The target is an HPr family phosphocarrier protein from Chlamydiia. Its binding site combines strand residues, mostly near the N-terminus, with one face of a helix and nearby loops.

Target sequence: MEEKVEANVKVKNKLGLHVRPATQIARILQKRKAKVTLTYKGQSVNARSIMSIMILAAPKNAQLKIEVEGRDASATLKDILSAFHQKFGEDG

The binder is a 116-residue nanobody that starts as: EVQLVESGGGLVQAGGSLRLSCAASGSSISGYNVGWYRQAPGKQRVVVASIWLVGAIVYSNSVKGRFTISRDNAKNTVYLQMNSLKPEDTAVYYCWLQRVLGRDYWGQGTQVTVSS

In silico complex, binder last:
């Protein structure tokens, strides 16, 4: 049975969703099977693609929607939110 | 050590409401991500709603618009207001706390049964 969960999150790291946070998101998802979509200002992208995340050009304080669907959706969303919480290991 | 005690579960008819409470002891909840998970028979434990310290609020799509999570740091308590209950909401509901970079803490669970 597939689960669908969603959250809104604010980008807290100073440089926004540049290549390093995008790479960290892609790495988290390598261990997961759920489908993950990020939406910013009405543009939705596949979070498994580093290039797609970077196209969002989401700066600090951007409000994003995260949608996660799959059998591991709860665990997957938890991992992603933890990365946002830790500011991807960067300064805020 | 954090201990969590859920209350407020029970039997309710479809369309009804319940309010779950999770009283924490041993530490202040103000430093934790907080939430509610549920587990139906034969299913895995899945998130219902959670509040993260970074301001993110999570809802399962199946409960969005019907359930509201809240926290009261002064009372060291997490709540789940459950409206418009459906039989598919029948599950054991678990309180969840997680410190950043830390372990998960779980309550023992409270049964919610929604009759049609």
């Amino acid at each position: 049975m597939e689960e669908k969960v969603e959250a809104n999150v604010k980008v807290k790291n100073k440089l926004g969703l540049h290549v390093r946070p995008a790479t960290q998101i892609a790495r988290i998802l390598q261990k997961r099977k759920a489908k993950v979509t990020l939406t910013y200002k009405g543009q939705s992208v596949n979070a498994r693609s580093i290039m797609s995340i970077m196209i969002l050009a989401a700066p600090k304080n951007a409000q994003l929607k995260i949608e996660v669907e799959g059998r591991d959706a709860s665990a997957t969303l938890k991992d992603i939110l933890s990365a946002f919480h830790q500011k991807f290991g960067e300064d805020g | 050590e954090v201990q969590l005690v859920e209350s407020g579960g029970g039997l309710v008819q479809a369309g009804g409401s319940l309010r779950l409470s999770c009283a924490a002891s041993g530490s202040s909840i103000s430093g934790y991500n907080v939430g509610w998970y549920r587990q139906a028979p034969g299913k895995q434990r899945v998130v219902v709603a959670s509040i993260w310290l970074v301001g993110a609020i999570v809802y399962s799509n199946s409960v969005k618009g019907r359930f509201t999570i809240s926290r009261d740091n002064a009372k060291n308590t997490v709540y789940l207001q459950m409206n418009s209950l459906k039989p598919e909401d029948t599950a054991v509901y678990y309180c969840w706390l997680q410190r950043v970079l830390g372990r998960d803490y779980w309550g023992q669970g409270t049964q919610v049964t929604v009759s049609s």

All structures and changes in binding here come from computation, not measurement. Numbering is sequential along each chain and follows no antibody scheme. Residues belong to the binder unless marked as the target's, and each round is compared with the incumbent, the best design so far.

## Round 1

Q: Val54 in CDR2 rests on target His85, and Leu101 in CDR3 on target Gln86. Is the Val54→Ser + Leu101→Ser variant predicted to bind less or more avidly than the starting design?

A: About equally avidly, so neither substitution is kept. Ser54 still meets target His85 and adds a backbone hydrogen bond with target Lys12, while Ser101 hydrogen-bonds to target Gln86. The polar gains may offset lost hydrophobic surface.

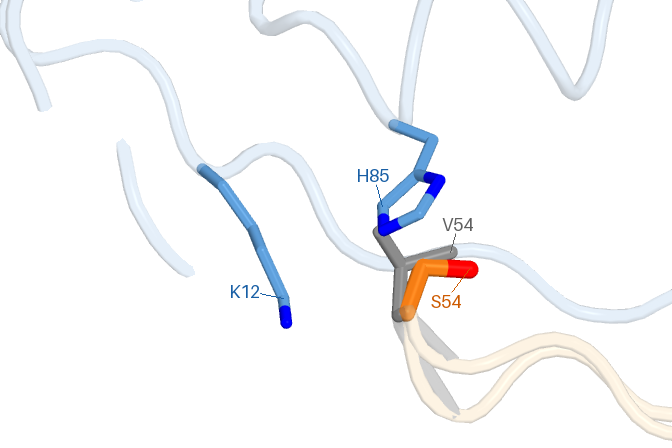
Val54→Ser is shown with the old side chain gray, the new one orange, and target Lys12 and His85 blue. Throughout, dashed lines are the polar contacts of just the one model drawn; only those that persist from model to model count as bonds in the text.

## Round 2

Q: Val58 in CDR2 sits against target Ala7 and Leu77. Does Val58→Phe make a better or a worse predicted binder?

A: A far worse one, with no reliable placement on the target. The aromatic ring is probably too large for this spot between strand and helix.

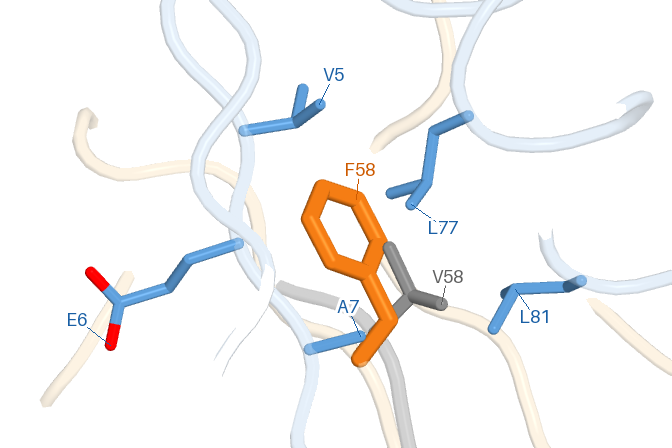
Val58→Phe is overlaid on the earlier pose, near target Ala7, Leu77 and Leu81.

## Round 3

Q: Asn33 in CDR1 grazes target His85, and Val58 contacts target Ala7 and Leu77. Does Asn33→Ser + Val58→Met improve modelled binding, or is it a liability?

A: It's a serious predicted liability, leaving the docking uncertain. The longer methionine may crowd the site, though Ser33 could also contribute.

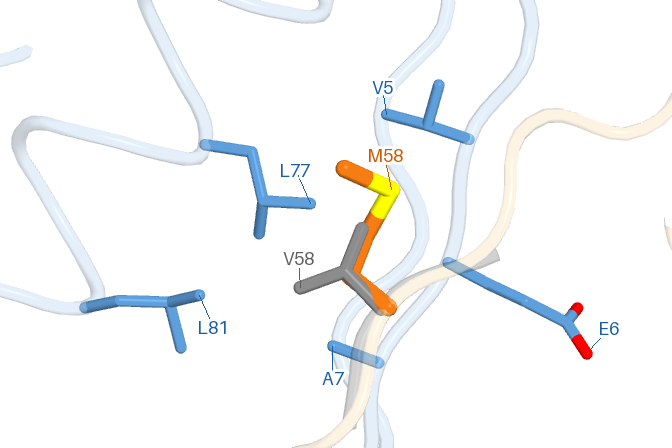
Val58→Met appears with target Ala7, Leu77 and Leu81.

## Round 4

Q: Ile57 in CDR2 only brushes target Glu6, Ala7 and Asn8. What does Ile57→Thr do to predicted affinity?

A: It leaves it about the same, and Ile57 stays. Threonine makes the same faint contacts, suggesting that this side chain contributes little to the interface.

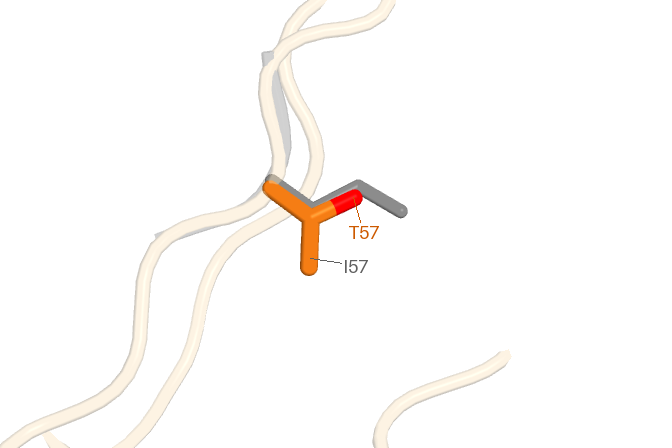
Ile57→Thr is shown with no target residue near enough to draw.

## Round 5

Q: Asn33 lies at the edge of target His85, and Asp104 in CDR3 forms a salt bridge with target Lys78. Should Asn33→Asp + Asp104→Asn be considered a downgrade from the incumbent?

A: Yes, a steep predicted downgrade, with no dependable bound structure. Neutral asparagine cannot keep the salt bridge, which is a plausible cause, but the new charge at position 33 may matter too.

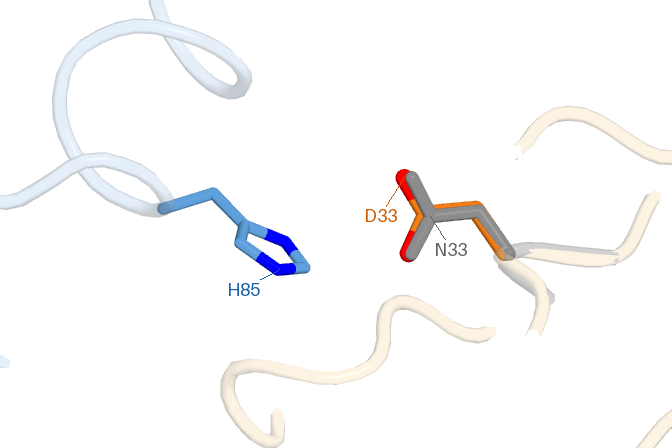
Asn33→Asp is superimposed on the earlier pose beside target His85.

## Round 6

Q: Ala56 in CDR2 touches target Val9, while Asp104 pairs with target Lys78. Is Ala56→Leu + Asp104→Ser likely to harm binding?

A: Yes, it is predicted to be very harmful, and the binder's position becomes unclear. Leucine may crowd the target strand, and serine removes the charge facing the lysine. Their effects cannot be separated here.

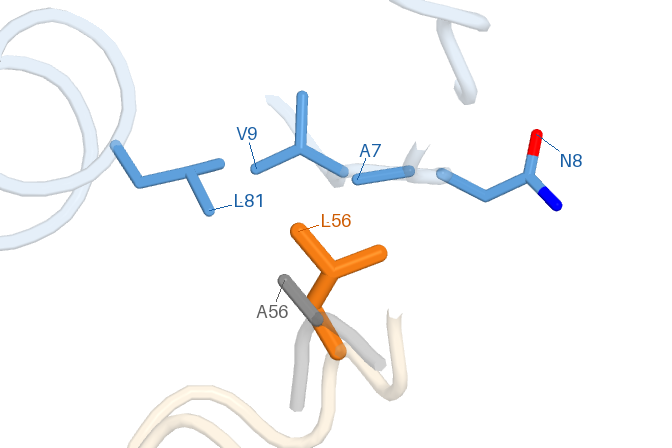
Ala56→Leu is laid onto the earlier pose near target Ala7, Asn8, Val9 and Leu81.

## Round 7

Q: Tyr59 in CDR2 shares a backbone-to-backbone hydrogen bond with target Glu6. Is the Tyr59→Leu variant expected to bind less or more avidly than the incumbent?

A: More avidly, by prediction, and it becomes the incumbent. Leu59 keeps the same bond, which needs no particular side chain, so this contact does not explain the gain.

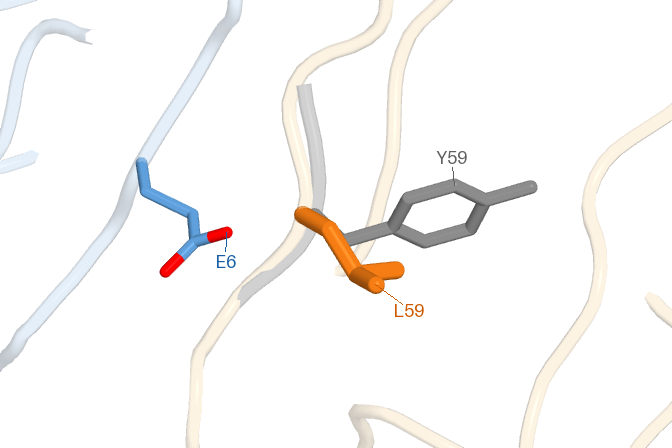
Tyr59→Leu is shown beside target Glu6.

## Round 8

Q: In the new incumbent, Val58 leans on target Leu77. Does Val58→Arg turn this into a better or a worse binder?

A: A much worse predicted binder, without a credible docked arrangement. Arginine is long and charged, and both traits probably suit this hydrophobic patch poorly.

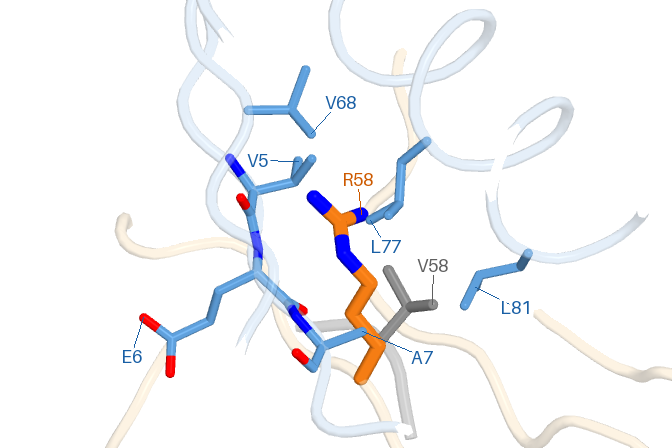
Val58→Arg is overlaid on the earlier pose among target Val5, Ala7, Val68, Leu77 and Leu81.

## Round 9

Q: Val58 contacts target Leu77, and Leu59 bonds to the backbone of target Glu6. Does Val58→Glu + Leu59→Lys improve binding, or is it a liability?

A: It's a major liability in the computation, which settles on no clear complex. Burying glutamate against leucine is likely costly, although Lys59 may share the blame.

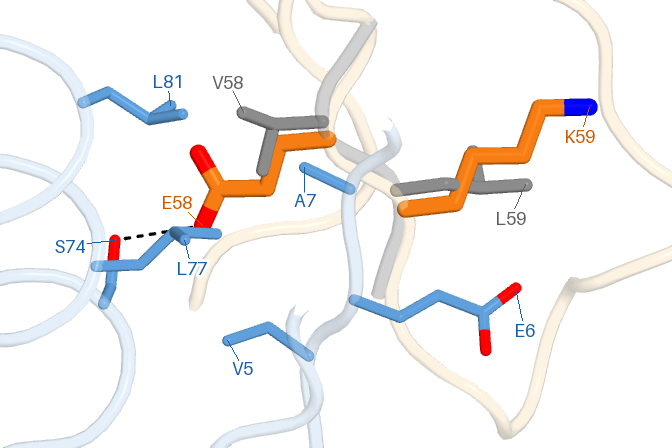
Val58→Glu + Leu59→Lys appears with target Glu6, Ala7, Ser74 and Leu77.

## Round 10

Q: Ile57 skims target Glu6, Ala7 and Asn8, and Val58 meets target Leu77. What does Ile57→Tyr + Val58→Phe do to affinity?

A: It sharply reduces predicted affinity, and no trustworthy pose emerges. Tyr57 does not rescue Phe58, consistent with a shortage of room at position 58.

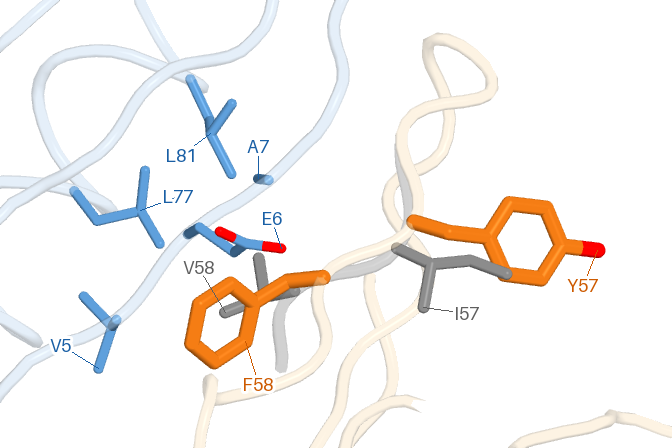
Ile57→Tyr + Val58→Phe is shown with target Glu6, Ala7, Leu77 and Leu81.

## Round 11

Q: Val58 rests on target Leu77, and Asp104 pairs with target Lys78. Is the Val58→Ala + Asp104→Glu variant a downgrade from the incumbent?

A: No, a predicted upgrade, and both substitutions carry forward. Ala58 lightly touches target Glu6, Ala7, Leu77 and Leu81, while Glu104 preserves the salt bridge. Trp52 gains packing against target Ser82, and Ala56 against target Val9, though Val47 loses a backbone hydrogen bond with target Glu3. A smaller residue at 58 and a longer acid at 104 may let the binder seat better, but neither can be credited alone.

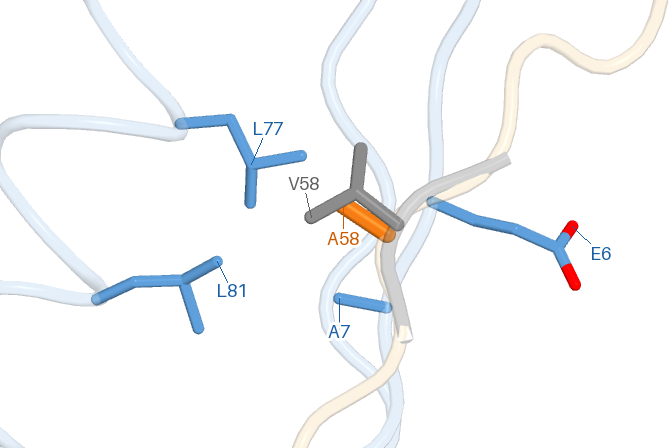
Val58→Ala is shown with target Glu6, Ala7, Leu77 and Leu81.

## Round 12

Q: Ala58 makes only glancing contact with target Glu6, Ala7, Leu77 and Leu81. Is Ala58→Thr likely to harm binding?

A: Yes, the predicted harm is large. Thr58 presses against target Ala7 and Leu77, as the original valine did. Since threonine and valine are similar in size, the cost may come from placing a hydroxyl in nonpolar surroundings as well as from restoring bulk.

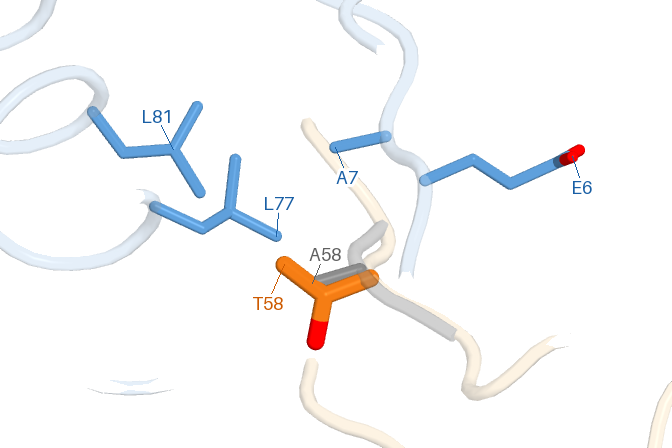
Ala58→Thr appears beside target Glu6, Ala7, Leu77 and Leu81.

## Round 13

Q: Leu59 bonds to the backbone of target Glu6, and Gln98 in CDR3 just reaches target Lys78. Does the Leu59→Pro + Gln98→Ala variant bind less or more avidly than the incumbent?

A: Far less avidly, as modelled, with its placement unresolved. Proline lacks an amide hydrogen and restricts the backbone, so it probably disrupts pairing with the target strand. An effect of Ala98 cannot be excluded.

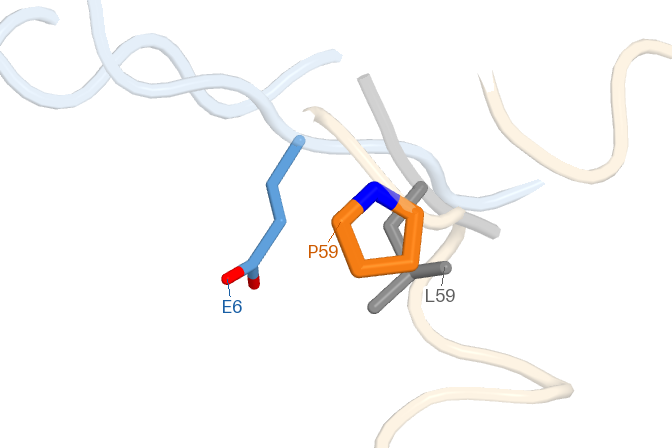
Leu59→Pro is superimposed on the earlier pose next to target Glu6.

## Round 14

Q: Val54 lies against target His85, and Leu59 holds the backbone bond to target Glu6. Does Val54→Leu + Leu59→Ile make a better or a worse binder?

A: A better predicted binder, and the new incumbent. Leu54 reaches both Lys12 and His85 of the target, while Ile59 retains the bond. Leucine's extra reach may help, as may isoleucine's preference for strand conformations.

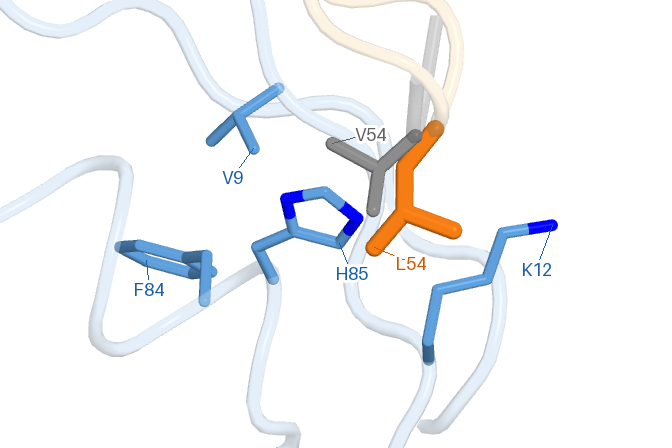
Val54→Leu is shown among target Val9, Lys12, Phe84 and His85.

## Round 15

Q: Ile59 pairs with the backbone of target Glu6, and Glu104 with the charge of target Lys78. Does Ile59→Val + Glu104→Lys improve binding, or is it a liability?

A: It's a severe predicted liability, yielding no convincing complex. Replacing the salt bridge with two facing positive charges seems a likelier cause than the conservative change at 59, although neither is tested alone.

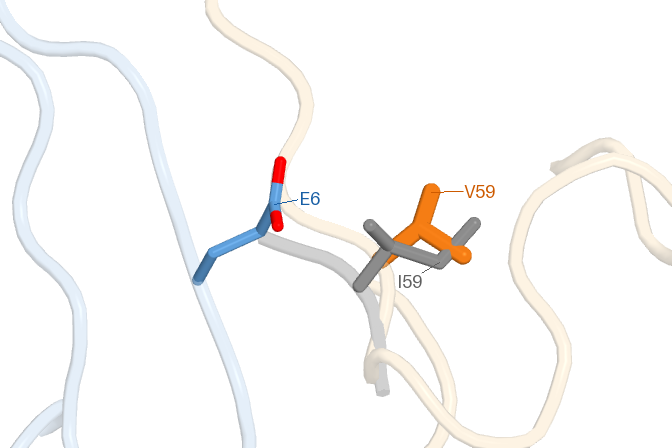
Ile59→Val is laid onto the earlier pose beside target Glu6.

## Round 16

Q: Leu53 in CDR2 contacts target His85, and Val100 in CDR3 contacts target His85 and Gln86. What does Leu53→His + Val100→Thr do to affinity?

A: It raises computed affinity, and both substitutions join the incumbent. His53 stays on target His85, Thr100 now lies against target Ser82 and Gln86, and Leu101 gains contact with target Ser82. More polar side chains may suit this polar stretch of helix, though their separate contributions are unknown.

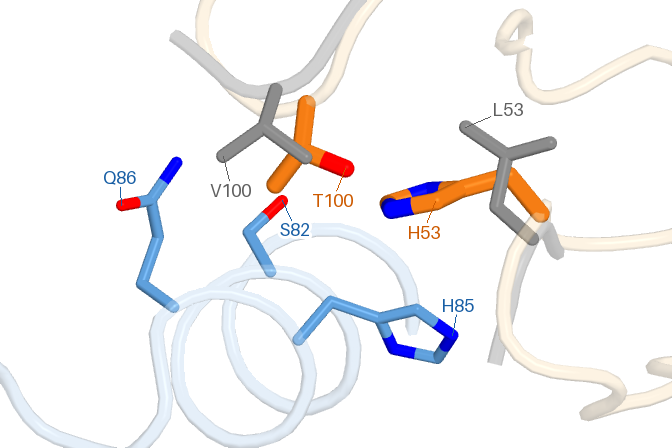
Leu53→His + Val100→Thr appears with target Ser82, His85 and Gln86.

## Round 17

Q: Ala58 brushes target Glu6, Ala7, Leu77 and Leu81, and Ile59 bonds to the backbone of target Glu6. Should Ala58→Gly + Ile59→Arg be considered a downgrade?

A: Yes, a predicted downgrade, so the incumbent stands. Arg59 keeps the backbone bond and adds a salt bridge to target Glu6, but Lys64 loses its packing on that residue, and Gly58 no longer reaches target Leu81. Glycine's flexibility and competition between the basic side chains may outweigh the new bridge.

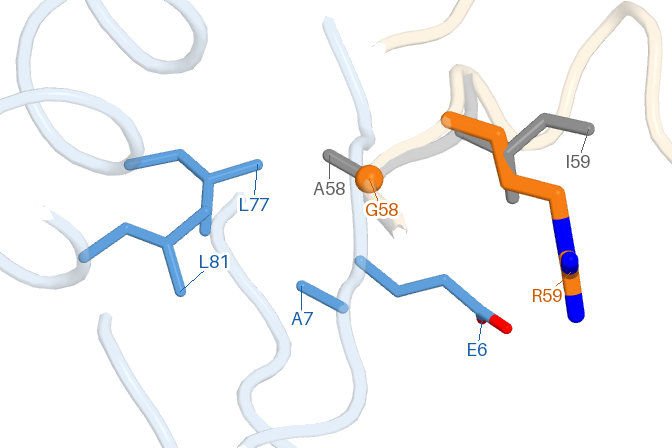
Ala58→Gly + Ile59→Arg is shown with target Glu6, Ala7, Leu77 and Leu81.

## The best design

The round 16 design is best overall and is predicted to bind far better than the start, with a confidently modelled interface. It carries Leu53→His + Val54→Leu + Val58→Ala + Tyr59→Ile + Val100→Thr + Asp104→Glu.

Final sequence: EVQLVESGGGLVQAGGSLRLSCAASGSSISGYNVGWYRQAPGKQRVVVASIWHLGAIAISNSVKGRFTISRDNAKNTVYLQMNSLKPEDTAVYYCWLQRTLGREYWGQGTQVTVSS

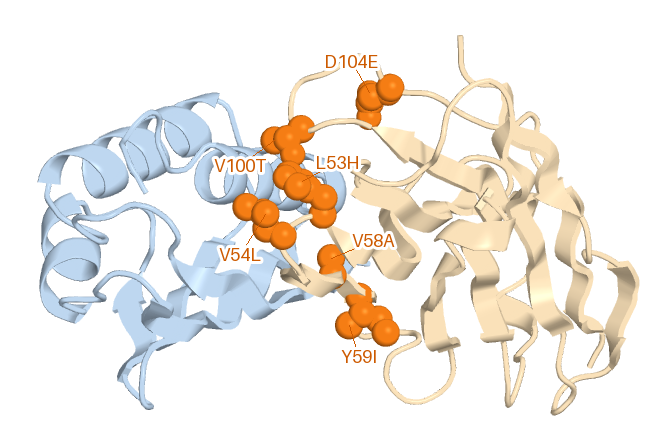
The final complex shows the target in pale blue, the binder in pale orange, and side chains that differ from the start as orange spheres.

## What this target wants

Along the target strand, the predictions favor backbone pairing: Ile59 with target Glu6, and Asn61 with target Lys4. The best designs carry leucine or isoleucine at 59. Framework residues add support, with Lys64 bridging to target Glu6 and Val47 contacting target Val5 and Ser74.

Along the helix, they favor an acid at 104 opposite target Lys78, which also contacts the unvaried Trp52 and Trp96. The preferred combination places Leu54 across target Lys12 and His85, with polar His53 and Thr100 facing target Ser82, His85 and Gln86. These preferences rest on paired substitutions.

Between strand and helix, the predictions favor a small nonpolar side chain at 58, with alanine in the best design. They argue against bulky, polar or charged residues there. Less certainly, they also disfavor glycine at 58, leucine at 56, proline at 59, and removing or reversing the charge at 104.